Substitutions in a nanobody directed at a cupin protein

We begin with a 120-residue nanobody sitting against its target, a cupin type-2 domain-containing protein. Its CDR3 loop lies along a target strand, while CDR2 and part of the framework rest on neighbouring loops. All the structures and binding outcomes here are computer predictions, not measurements.

The target: MIGNEKYNINTDIKFEALQLIDVQQLSNQCQEKWFNQTLCQVNDSVVRLGIIQGEFHWHKHDKEDELFYVISGKLFVEVEGREIELTPNQGFMVPREVLHRTRAPERTVMLMMSGCTVTPVGD

The starting nanobody: QVQLQESGGGLVQAGGSLRLSCAASGSIFEDLGLGWYRQAPGKQRELVAHSLDEDHPVYADSVKGRFTISRDNAKNTVYLQMNSLKPEDTAVYYCNAEEWEGGLITESYWGQGTQVTVSS

Co-folded model of the target and the binder:
Amino acid sequence: MIGNEKYNINTDIKFEALQLIDVQQLSNQCQEKWFNQTLCQVNDSVVRLGIIQGEFHWHKHDKEDELFYVISGKLFVEVEGREIELTPNQGFMVPREVLHRTRAPERTVMLMMSGCTVTPVGD
Amino acid sequence: QVQLQESGGGLVQAGGSLRLSCAASGSIFEDLGLGWYRQAPGKQRELVAHSLDEDHPVYADSVKGRFTISRDNAKNTVYLQMNSLKPEDTAVYYCNAEEWEGGLITESYWGQGTQVTVSS
Repeated sequence: MIGNEKYNINTDIKFEALQLIDVQQLSNQCQEKWFNQTLCQVNDSVVRLGIIQGEFHWHKHDKEDELFYVISGKLFVEVEGREIELTPNQGFMVPREVLHRTRAPERTVMLMMSGCTVTPVGD
Repeated sequence: QVQLQESGGGLVQAGGSLRLSCAASGSIFEDLGLGWYRQAPGKQRELVAHSLDEDHPVYADSVKGRFTISRDNAKNTVYLQMNSLKPEDTAVYYCNAEEWEGGLITESYWGQGTQVTVSS
């Protein structure tokens, strides 16, 4: 069985409205070097937890813009022949149809926001 | 370990076509992410095309609509069909293979490169 076991993703919305979201607690419970979990939906967008240590493949989203916002660690976003470094409390929005790749030399915890139609690993 | 060998480079007139090939040995070929990069003199190496499998190719904007990546699992070979070539496409082209698991690249392999020169 090829494909599905290559990603640690949960797209079920984990938190109901009016429920506390504690990102540090969630990240401390996860031992994976790559993990993606949808936390909540806000209107037509989702907020997702991302954990990465290592390098993710090239991808794009045909219909969704995607914001990366770093909570801890360091994320590099490779886009349009350049590389953008994000440290804690920094964000970067990659518009739809723009090819990009991410890597993290150390364990990095981030939030991602995209339209609710997003496929997190790309189109 | 995966070993990669590119072929098919050469000199071609602007507007022409070439097909690059990259033969892979060693690992399970169909599980690899496969791609092509290029490097012109004095420039950084840049992505040309990449695919995780036959259904998910991505392309740099500069080559969209002109280049096509494909693979033949029976021959353990990845191809880059390059049409409507321009002098700007002149570069050494490198084959890349990636093993990956759990969303992350675990190993990366590179070929030695093949020269493509597009004359006007």

Numbering runs sequentially along each chain, not by an antibody scheme. In CDR3, L104 nestles among the target's K33, W34, I52, G54 and E55, and I105 makes a backbone hydrogen bond with E55. Binder G102 and G103 bond to the backbone of target K6, W100 leans on target K6 and Y7, and E98 forms a salt bridge with target R101. Elsewhere, binder Y37, L47 and H50 surround the target's W58. Each step modifies the best design so far, the current lead.

Step 1. We make the mutant L104I with I105L, and predicted binding is greatly diminished. These CDR3 residues sit against the target strand carrying G54 and E55; once they are swapped, the nanobody cannot be placed reliably. Leucine and isoleucine differ only in branching, so shape probably matters here beyond hydrophobicity.

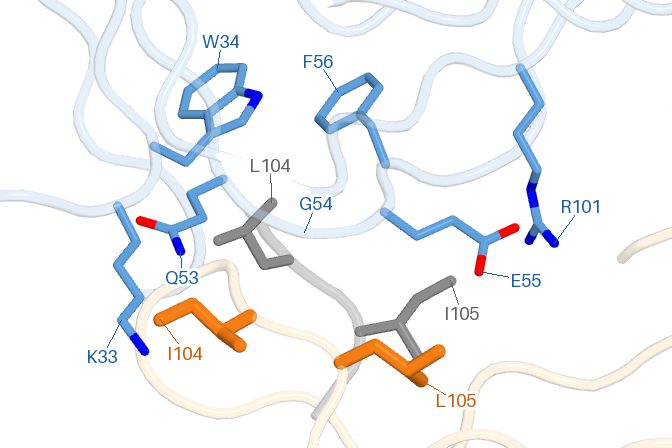
L104I and I105L laid onto the earlier pose near target W34, G54 and E55, with old side chains gray, new ones orange and target residues blue. Only one of the repeated predictions is pictured each time, with dashes for its possible hydrogen bonds; the discussion ignores those that don't recur across predictions.

Step 2. The Y59F and G102A variant shows essentially unchanged predicted binding. In CDR2, either ring at 59 only grazes target L99, and in CDR3 alanine keeps the backbone bond to target K6. That bond needs no side chain, and there seems to be room for a methyl group. We keep the starting design.

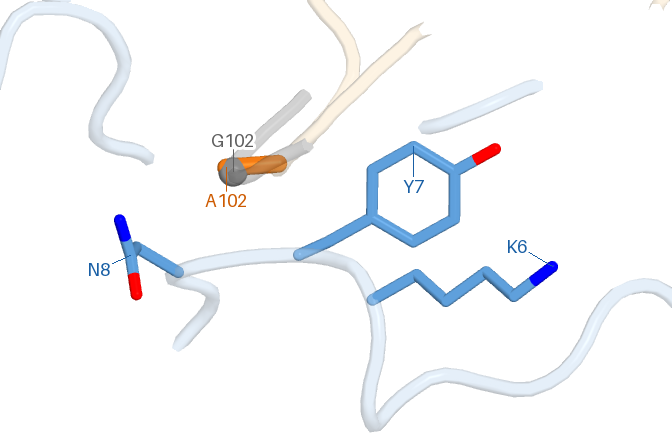
G102A beside target K6, Y7 and N8.

Step 3. Judged against the current lead, G102R with G103Y confers diminished binding in the prediction. The arginine reaches target Y7 and E32, while the tyrosine lies among target Y7, I9, W34, F56 and V121. But both backbone bonds to target K6 disappear, along with binder W100's contacts with K6 and Y7. The new interactions apparently do not repay that loss.

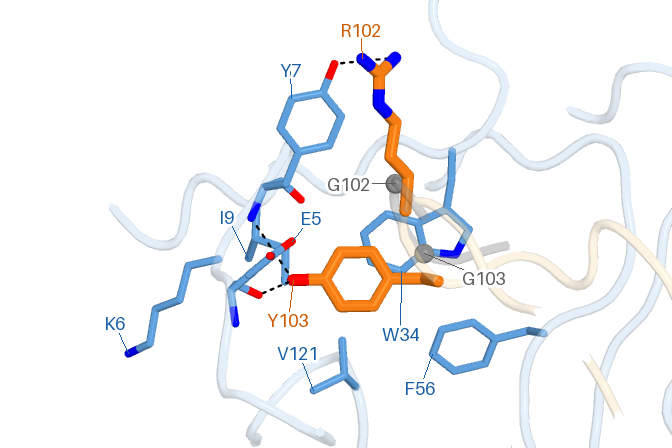
G102R and G103Y with target K6, Y7, I9, W34, F56 and V121.

Step 4. Consider E101G with L104M: the expected affinity is sharply lowered. Binder E101 only brushes target K6, whereas L104 fills the site beside target W34, and the variant has no dependable pose. Flexible methionine may fit less snugly, or glycine may loosen CDR3; we cannot separate the two.

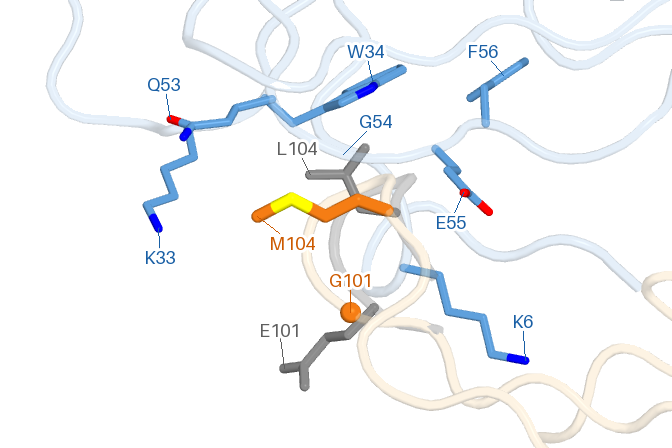
E101G and L104M with target K6, K33, W34 and E55.

Step 5. G103E and I105D, applied together, yield a far looser predicted binder. The original residues bond to the backbone at target K6 and E55, and the new contacts cannot be trusted. Aspartate would put a negative charge beside E55, so repulsion is one plausible cause.

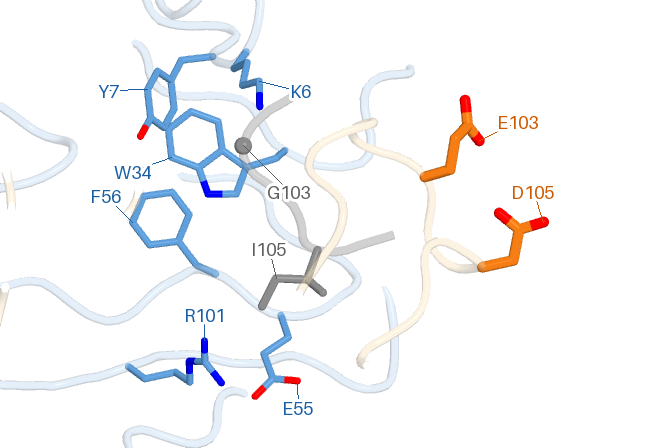
G103E and I105D laid onto the earlier pose near target K6, W34, E55 and R101.

Step 6. Introduce D31E and L104A, and what you get is a steep decline in modelled binding. No convincing arrangement emerges. Since D31, in CDR1, hardly meets target K6, the likelier cause is that alanine is too short to cover the surface around target W34 as leucine does.

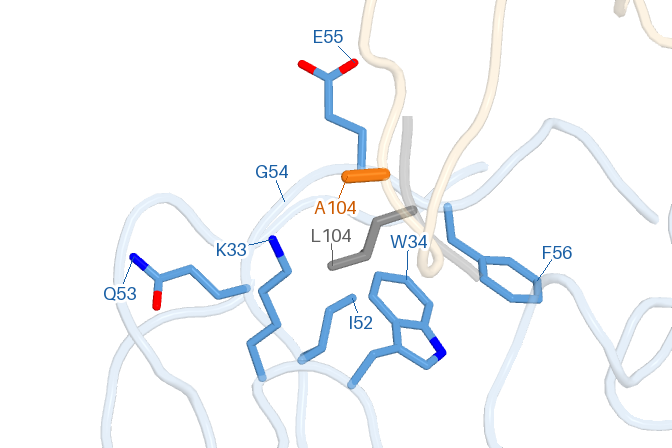
L104A among target K33, W34, I52, G54 and E55.

Step 7. In the mutant L52D with I105E, predicted binding is severely diminished. Hydrophobic side chains that rest on target H57 and E55, respectively, both become acids, and the pose turns uncertain. Burying a charge is costly, and again an acid at 105 may repel E55.

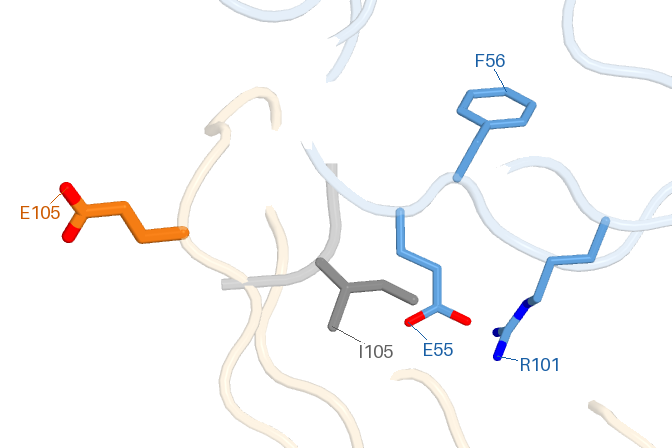
I105E laid onto the earlier pose near target E55, F56 and R101.

Step 8. The L52F and G103I variant shows much poorer computed binding. Binder L52 touches target H57 and G103 bonds to target K6, but their replacements have no reliable placement. Phenylalanine may crowd H57, or isoleucine may resist a backbone shape that glycine adopts easily.

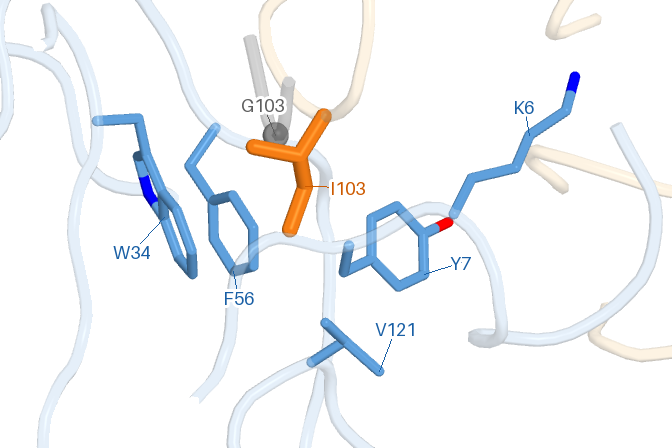
G103I near target K6, Y7, W34, F56 and V121.

Step 9. Against the current lead, H56Y with G102I confers greatly diminished predicted binding. Binder H56, in CDR2, only skims target D123, while G102 bonds to target K6. With no trustworthy pose, we can only guess: isoleucine branches close to the backbone and may strain a turn that accepts alanine.

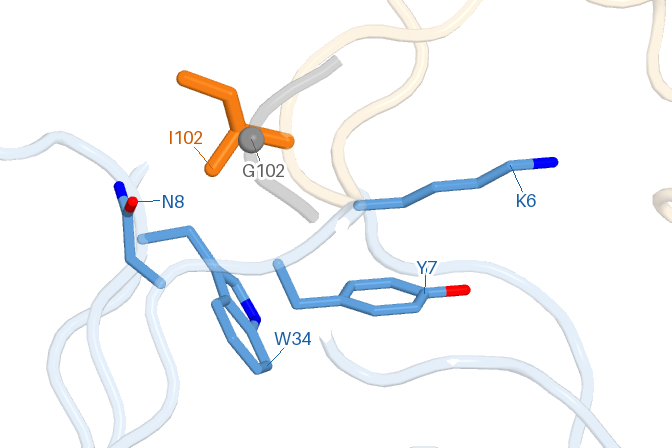
G102I near target K6, Y7, N8 and W34.

Step 10. Consider H50Y with G102K: the predicted affinity is raised. In CDR2, histidine touches only target W58, whereas tyrosine spans both H57 and W58. Lysine keeps the backbone bond to target K6. Nearby, binder I105 gains contact with target H57, and L104 trades target E55 for Q53. The larger aromatic surface plausibly helps, though neither substitution is tested alone. We carry both forward.

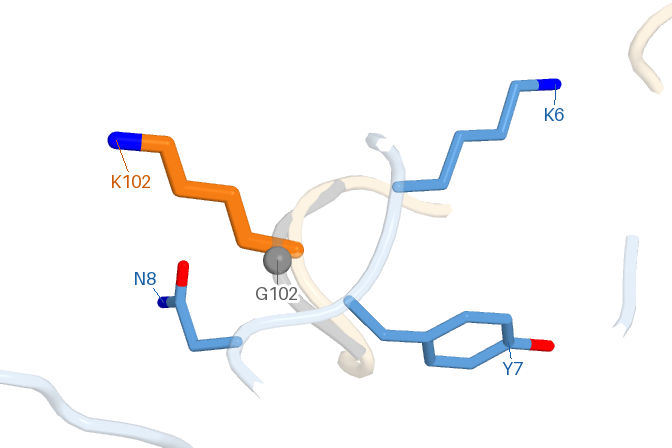
G102K beside target K6, Y7 and N8.

Step 11. Y50L and Y59F, applied to this new lead, yield a looser binder in the prediction. Leucine keeps target W58 but loses H57, and F59 no longer grazes target L99. Binder L47 and L104 each lose a contact too, although D31 and W100 gain some. Because Y59F is tolerated in step 2, the missing ring at 50 is the likelier cause.

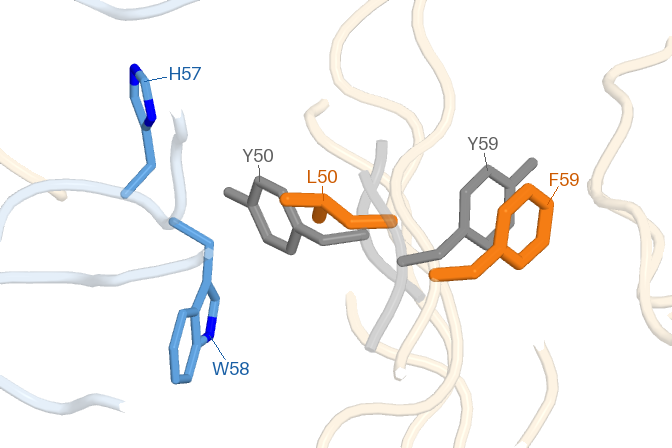
Y50L and Y59F with target H57 and W58.

Step 12. Introduce Y50G and W100F, and you get a large decline in expected binding. Glycine removes the ring lying on target H57 and W58, and phenylalanine shrinks the one against target K6 and Y7. The nanobody finds no definite position, perhaps because two aromatic contacts weaken at once.

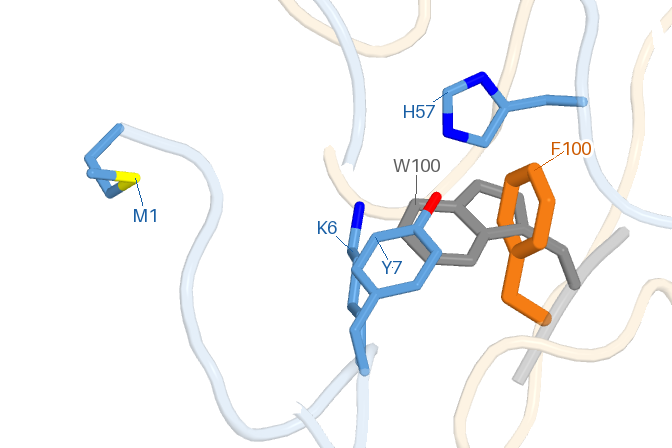
W100F near target M1, K6, Y7 and H57.

Step 13. In the mutant L52I with V58H, predicted binding is enhanced. Both lie in CDR2. Isoleucine touches target H57 just as leucine does. Histidine keeps the contacts that valine by now makes with target K60 and L99, and adds a hydrogen bond to the backbone of target D123. Valine's side chain cannot make that bond, which may explain the gain. Both substitutions join the current lead.

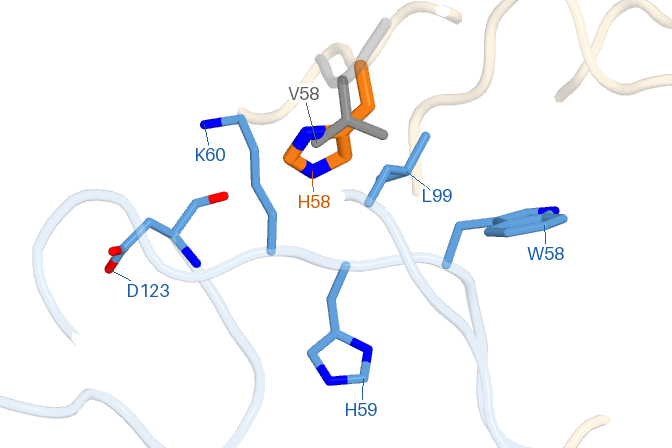
V58H among target W58, K60, L99 and D123.

Step 14. The E98D and G103S variant shows far poorer predicted binding. Its pose is unresolved. The shorter aspartate may fail to reach target R101 for the salt bridge, and serine may disturb the backbone bond to target K6.

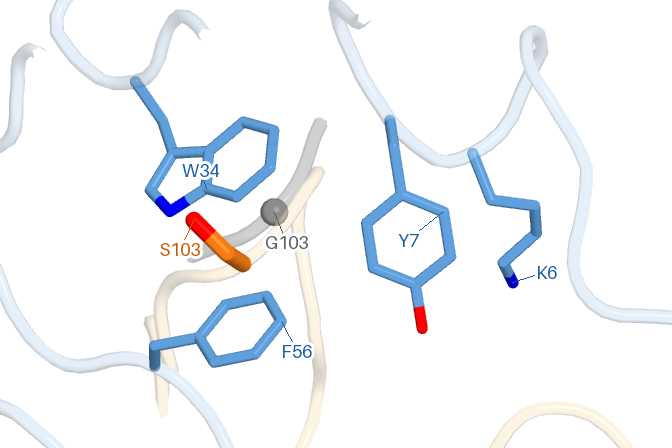
G103S laid onto the earlier pose near target K6, Y7, W34 and F56.

Step 15. Judged against the current lead, D31P with I105L confers much weaker modelled binding. Proline gives up a faint contact with target K6; leucine keeps target E55 but loses H57. Binder W100 shifts from target K6 and Y7 to E55 and F56, and G103 loses its bond to K6. Either substitution could be unseating CDR3.

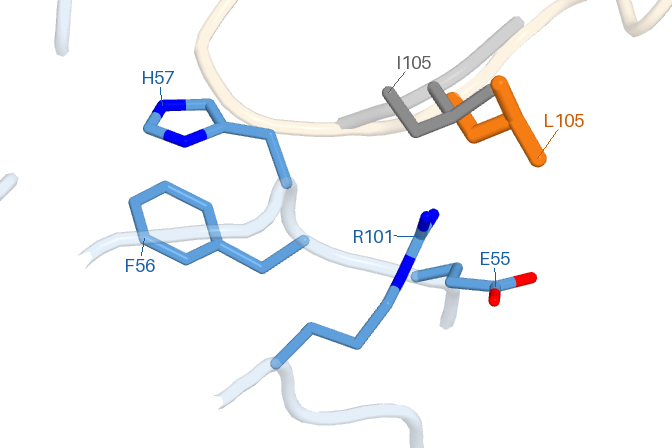
I105L beside target E55, F56, H57 and R101.

Step 16. Consider H56R with Y59P: the computed affinity is raised. In the current lead, H56 rests on target I2 and D123. Arginine keeps D123 and hydrogen-bonds to target Y7 and the backbone of V121 and G122; its length and multiple donors seem to suit the end of the target chain. Proline, like tyrosine, scarcely meets target L99. Framework K64 also gains a salt bridge with target E97, although it approaches the like-charged target K60. We keep both substitutions, without knowing each one's share.

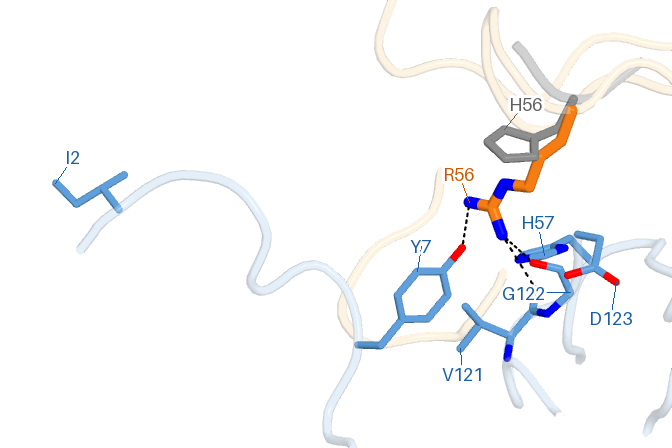
H56R among target I2, Y7, V121, G122 and D123.

The best design carries H50Y, L52I, H56R, V58H, Y59P and G102K. It is predicted to bind far better than the start, with a confidently modelled interface.

Its sequence: QVQLQESGGGLVQAGGSLRLSCAASGSIFEDLGLGWYRQAPGKQRELVAYSIDEDRPHPADSVKGRFTISRDNAKNTVYLQMNSLKPEDTAVYYCNAEEWEKGLITESYWGQGTQVTVSS

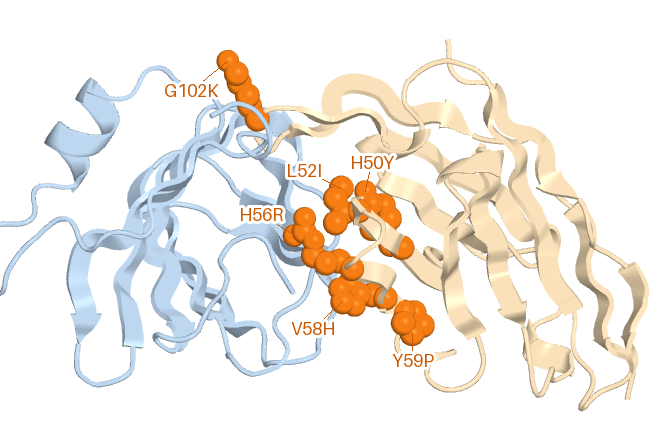
The final complex, with the target pale blue, the binder pale orange and side chains that differ from the start as orange spheres.

So what does this target want? Because the substitutions come in pairs, single-position lessons are inferences. In the binder's CDR3, the predictions favor keeping glutamate at 98 for target R101, tryptophan at 100 for target K6 and Y7, glycine at 103, leucine at 104 beside target W34, and isoleucine at 105 against target E55. Position 102 bonds through its backbone and accepts alanine or lysine.

In CDR2, they favor tyrosine at 50 across target H57 and W58, an aliphatic side chain at 52, and hydrogen-bonding residues at 56 and 58, here arginine and histidine, that reach the backbone of target V121 to D123. They disfavor acids at binder 52 and 105, losing the ring at 50, replacing G103, and even modest changes of shape at 104 and 105.